Scientist: The target is bacterial small ribosomal subunit protein bS16: MTVIRLTRMGRKKRPFYRIAVTDSRKRRDGGWIELIGYYNPMTKELQVDNERVDYWVGVGAQLSDRVKKITGR

The starting antibody Fv is: VH: QVQLLQSGAELVRPGASVTLSCKASGYTSTGLITHWVKQTPVRGLDWIGAFEPEIDFRASNQKVKGRAILTADKSSSTAYMELRSLTSEDSAVYYCTRHILNKYEYVWGTGTTVTVSS VL: DVLMTQTPLSLPVSLGGQASISCRSSQSLLDYNGNNYLEWYLQKPGQSPKLLIYKASNRASGVPDRFSGSGSGTDFTLKISRVETEDLGVYYCFQGLDDDATFGGGTKLEIK

How does it sit?

Colleague: All structures and binding outcomes here are computed, not measured. Numbering is sequential along each chain, and residues not marked heavy or light are the target's.

In CDR-H2, heavy Ile55 and heavy Phe57 cover a largely hydrophobic patch around Tyr39, Pro41 and Met42. Light Glu39 and light Lys55 form salt bridges with Lys44 and Glu45, respectively, on a target strand. CDR-L3 follows the loop from Lys13 to Pro15.

Scientist: The first mutant combines heavy L32V, heavy N102F and light D99E. Heavy Leu32 has no steady contact, heavy Asn102 grazes Leu46, and light Asp99 rests against Lys13 and Pro15, bonding backbone to backbone with Lys13. How's binding affected?

Colleague: It isn't, really, in the prediction. Heavy Phe102 meets Leu46, Ile70, Thr71 and Gly72, and light Glu99 adds a salt bridge to Arg8, yet these bring no clear gain.

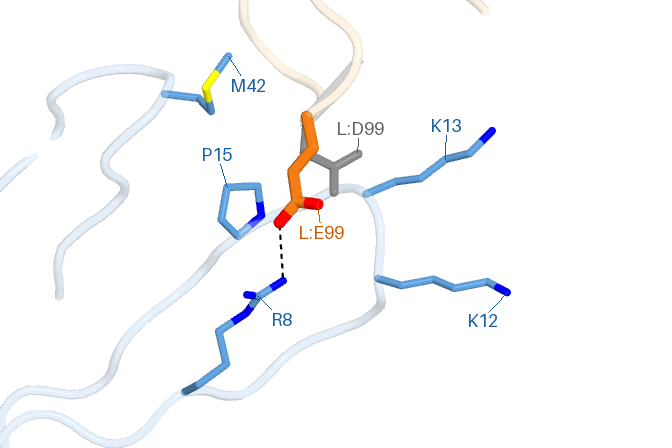
Light D99E near target Arg8, Lys13 and Pro15, with the old side chain gray, the new orange and target residues blue. Dashes in these pictures mark polar contacts in a single prediction; a bond that most other predictions lack is treated as absent in the text.

Scientist: Now pair heavy L32V with heavy E52W. Heavy Glu52 packs against and hydrogen-bonds to Tyr39. The predicted consequence?

Colleague: Decline. No reliable pose emerges. Tryptophan's bulk is the likelier cause, since heavy L32V also appears in the previous, neutral mutant.

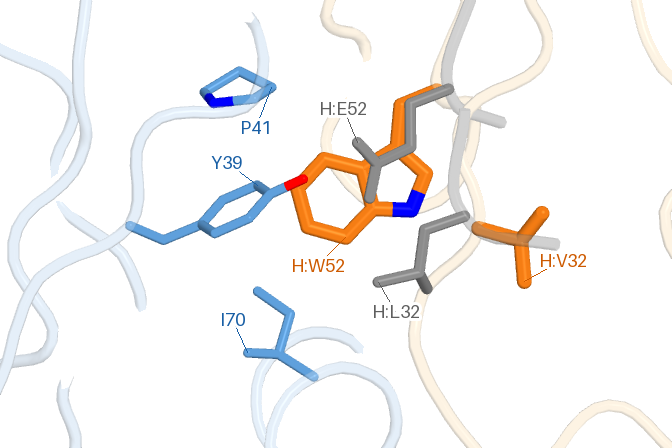
Heavy E52W and L32V, with target Tyr39, Pro41 and Ile70.

Scientist: Heavy Ile33 touches Pro41, heavy Phe57 covers Pro15, Pro41 and Met42, and light Gly96 skims Met42 and Thr43. Will the target be bound less tightly after heavy I33V, heavy F57I and light G96N?

Colleague: Yes, far less tightly, by prediction, and the pose is uncertain. Smaller side chains may leave Pro41 poorly covered, but no mutation is isolated.

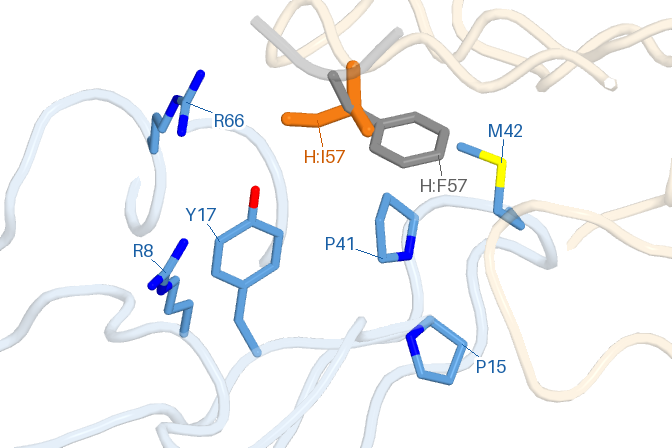
Heavy F57I near target Pro15, Pro41 and Met42.

Scientist: Does heavy E52M alone, replacing the glutamate bonded to Tyr39, make the binder stickier?

Colleague: No, it's modelled as about equally sticky. Methionine still lies against Tyr39, suggesting the hydrogen bond is dispensable. Heavy Ile55 trades Pro41 for Leu6, and heavy Phe57 gains Tyr17.

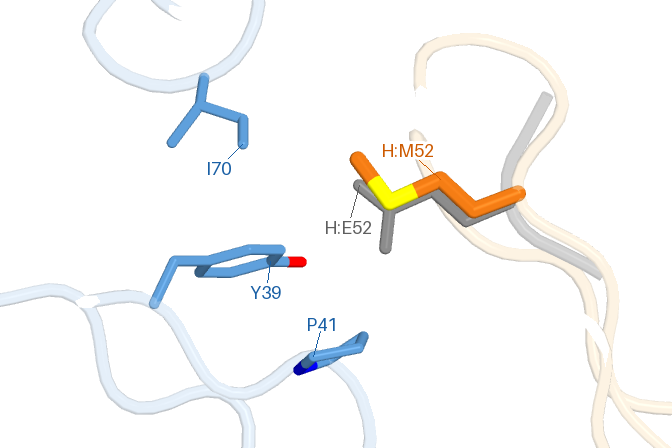
Heavy E52M near target Tyr39, Pro41 and Ile70.

Scientist: Heavy Ile55 nestles among Tyr17, Tyr39, Pro41 and Arg66. Might heavy I55N bind more poorly?

Colleague: Yes, poorer binding is expected, with no dependable pose. A polar amide probably pays to shed water here without replacing isoleucine's hydrophobic packing.

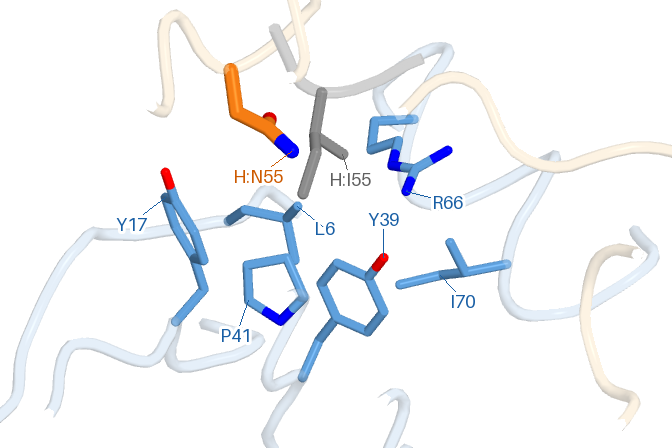
Heavy I55N among target Tyr17, Tyr39, Pro41 and Arg66.

Scientist: Take heavy I33L, light K55Y and light D98Y. The original residues respectively touch Pro41, pair with Glu45 and pair with Arg14. How's predicted binding affected?

Colleague: Very negatively, and the binder can't be placed reliably. Removing the salt-bridging charges is a plausible cause, though the reshaped side chain beside Pro41 may contribute.

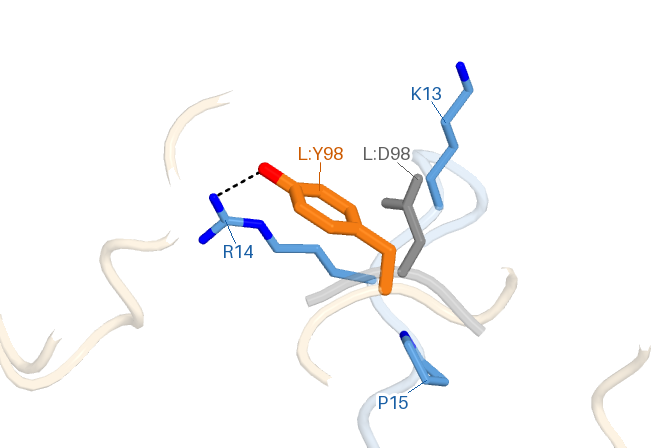
Light D98Y near target Lys13, Arg14 and Pro15.

Scientist: Consider light Y37F with light G96T. Light Tyr37 lies against Thr43 and Glu45, hydrogen-bonding to the latter; the glycine skims Met42 and Thr43. A verdict on the expected effect?

Colleague: None. Phenylalanine keeps the packing without the bond, threonine brushes Met42 through Lys44, and light Asn33 gains a hydrogen bond to Tyr38. The tyrosine hydroxyl seems expendable in this combination.

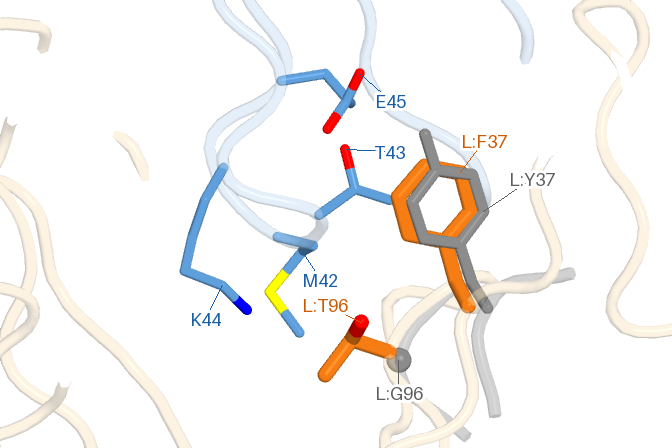
Light Y37F and G96T beside target Met42 through Glu45.

Scientist: Will the target be held less tightly after heavy F57W, which enlarges the ring over Pro15, Pro41 and Met42?

Colleague: Yes, less tightly, the prediction says. Without a trustworthy pose, I can only infer that tryptophan is too large for that space.

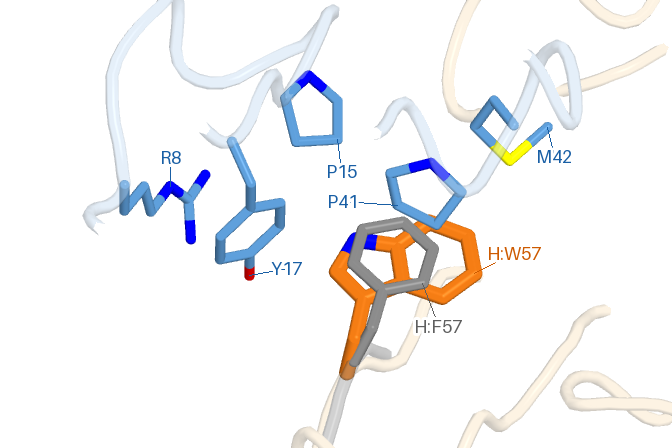
Heavy F57W near target Pro15, Pro41 and Met42.

Scientist: Heavy Asn102 grazes Leu46, light Asn35 grazes Glu45, and light Tyr37 bonds to Glu45. Do heavy N102D, light N35F and light Y37W make the binder stickier?

Colleague: No, it's predicted to be less sticky. Heavy Asp102 has no steady contact, light Phe35 only brushes Glu45, and light Trp37 packs without the hydrogen bond. Light Tyr32 reaches Phe16 and light Asn33 bonds to Tyr38, but surrounding charged Glu45 with bulky rings may cost more.

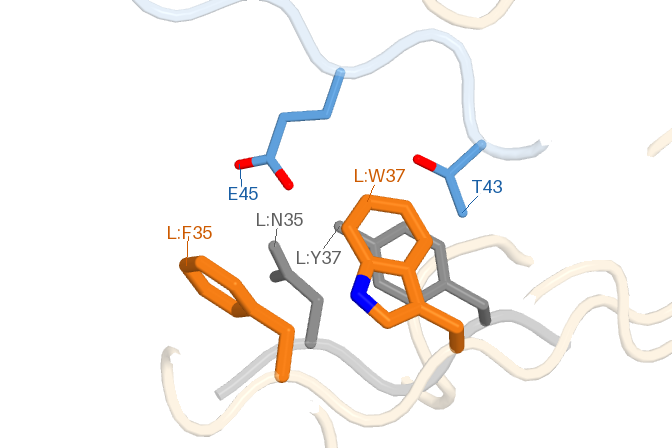
Light Y37W and N35F near target Thr43 and Glu45.

Scientist: Heavy Tyr106 leans on and hydrogen-bonds to Lys44. Might heavy Y106A bind more poorly?

Colleague: No; similar binding is expected, although alanine loses that contact. Perhaps heavy His99 and light Glu39 hold Lys44 well enough. The baseline is still the starting design.

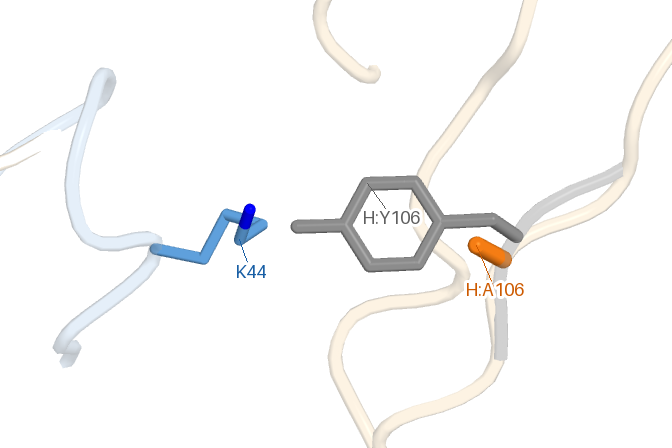
Heavy Y106A beside target Lys44.

Scientist: Heavy E52L, heavy N102G and light D99S replace residues that respectively bond to Tyr39, graze Leu46 and lie along Lys13 and Pro15. How's binding affected?

Colleague: Positively, in the prediction, so this becomes the baseline. Heavy Leu52 packs against Tyr39, heavy Gly102 has no steady contact, and light Ser99 adds a hydrogen bond to Lys13's backbone while leaving Pro15.

Heavy Ile55's backbone now bonds to Arg66, and heavy Tyr104 to Thr43's backbone. Heavy Ile55 loses Pro41, and heavy Phe57 trades Pro15 for Tyr17. The new bonds may help, but no mutation earns sole credit.

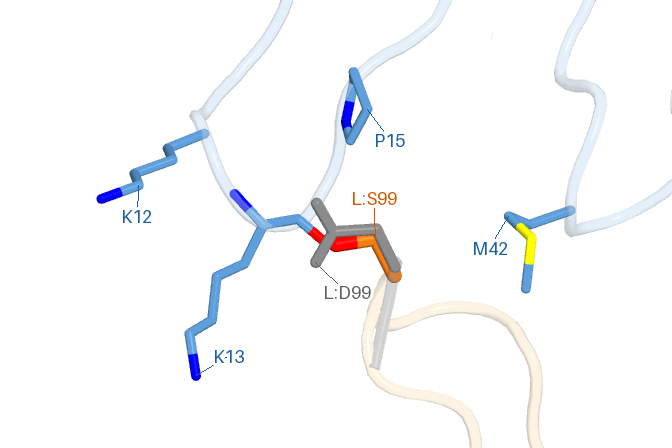
Light D99S near target Lys12, Lys13 and Pro15.

Scientist: In this baseline, light Asp98 rests on Lys13, and light Gly96 still skims Met42 and Thr43. What's predicted for light G96T with light D98T?

Colleague: Improvement. Both carry forward. Light Thr96 hydrogen-bonds to Met42's backbone, while light Thr98 makes only glancing contacts. Arg14 loses its bond to light Gln27 but pairs with light Asp31, light Asn35 bonds to Glu45, and light Ser99 reaches Pro15. Since light G96T also appears in a neutral mutant, any benefit from it may depend on context.

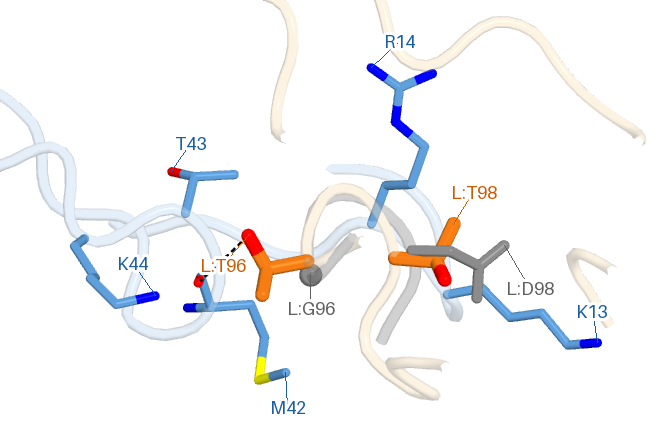
Light D98T and G96T near target Lys13, Arg14 and Met42.

Scientist: Heavy Lys103 hardly reaches Lys44. Will the target be bound less tightly after heavy K103S?

Colleague: No, more tightly, as modelled, making this the baseline. Serine also just grazes Lys44, while heavy Ile33 and heavy His35 lose their packing against Pro41 and Met42. The contacts don't explain the gain; reduced repulsion between positive charges might.

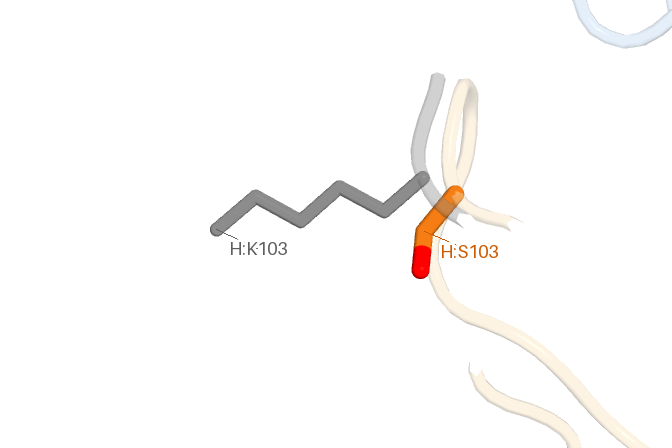
Heavy K103S, with no target residue close enough to draw.

Scientist: Heavy Ile33 now only brushes Pro41, and heavy Tyr106 still holds Lys44. Do heavy I33M and heavy Y106H make the binder stickier?

Colleague: No, far less sticky by prediction, with no credible pose. Alanine is tolerated at heavy 106 in the starting design, so suspicion falls on methionine, though histidine could suit Lys44 poorly.

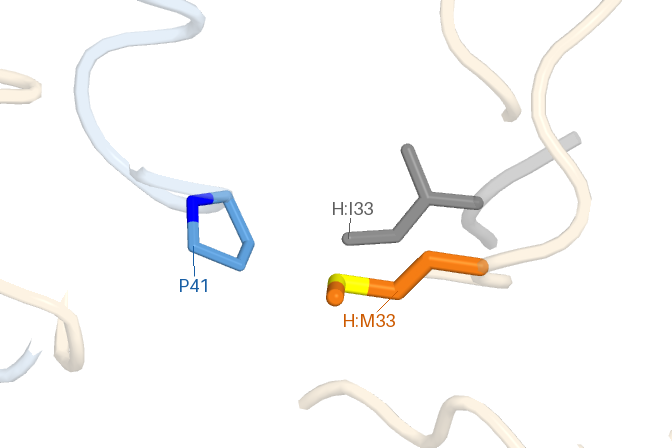
Heavy I33M near target Pro41, with the mutant laid onto the baseline's pose.

Scientist: Heavy Ser103 grazes Lys44, light Tyr37 holds Thr43 and Glu45, and light Leu97 rests against Arg14. Might heavy S103L, light Y37M and light L97G together bind more poorly?

Colleague: Yes, much poorer binding is expected. Heavy Leu103 meets Glu45, light Met37 merely brushes Asn40 and Thr43, and light Gly97's backbone bonds to Arg14. The pose shifts: heavy Ile33 and heavy His35 engage Met42, but heavy Ile55 loses Leu6 and Tyr17, and heavy His99 loses Lys44. Lost light-chain packing may unseat the binder.

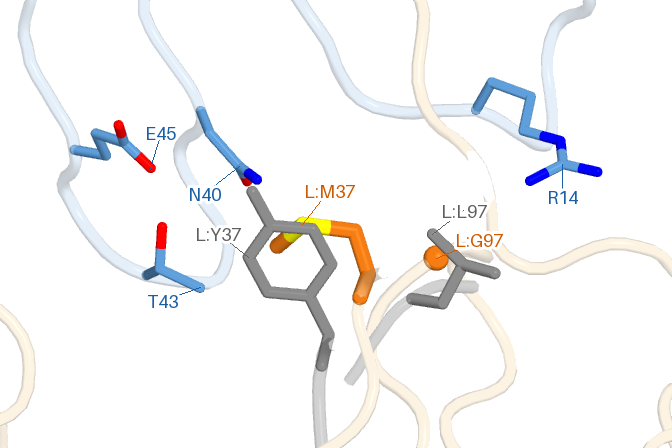
Light Y37M and L97G near target Arg14, Asn40, Thr43 and Glu45.

Scientist: Which design is best overall?

Colleague: The one carrying heavy E52L, N102G and K103S with light G96T, D98T and D99S. It has a confidently modelled interface and far better predicted binding than the start: VH: QVQLLQSGAELVRPGASVTLSCKASGYTSTGLITHWVKQTPVRGLDWIGAFLPEIDFRASNQKVKGRAILTADKSSSTAYMELRSLTSEDSAVYYCTRHILGSYEYVWGTGTTVTVSS VL: DVLMTQTPLSLPVSLGGQASISCRSSQSLLDYNGNNYLEWYLQKPGQSPKLLIYKASNRASGVPDRFSGSGSGTDFTLKISRVETEDLGVYYCFQTLTSDATFGGGTKLEIK

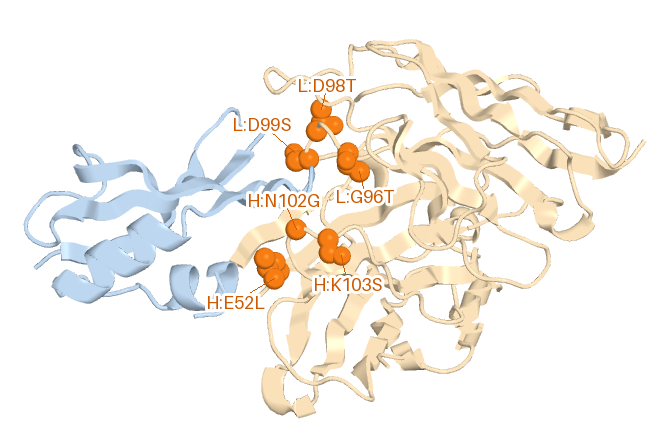
The final complex, target pale blue and binder pale orange, with side chains that differ from the start as orange spheres.

Scientist: What does this target want from a binder?

Colleague: The predictions favor well-fitted hydrophobic side chains over Tyr17, Tyr39, Pro41 and Met42: isoleucine at heavy 55 and phenylalanine at heavy 57, with leucine or methionine acceptable at heavy 52. Near Lys44, they prefer serine to lysine at heavy 103.

The best design also keeps light Glu39 and light Lys55 as charge partners for Lys44 and Glu45, a ring at light 37, and light Leu97 against Arg14. Small hydroxyl-bearing residues at light 96 and 99 bond to the target's backbone.

The predictions discourage polar asparagine at heavy 55 and tryptophan at heavy 57, and probably at heavy 52. Replacing heavy Ile33 or crowding Glu45 with larger rings also looks risky, though that evidence comes only from combined mutations.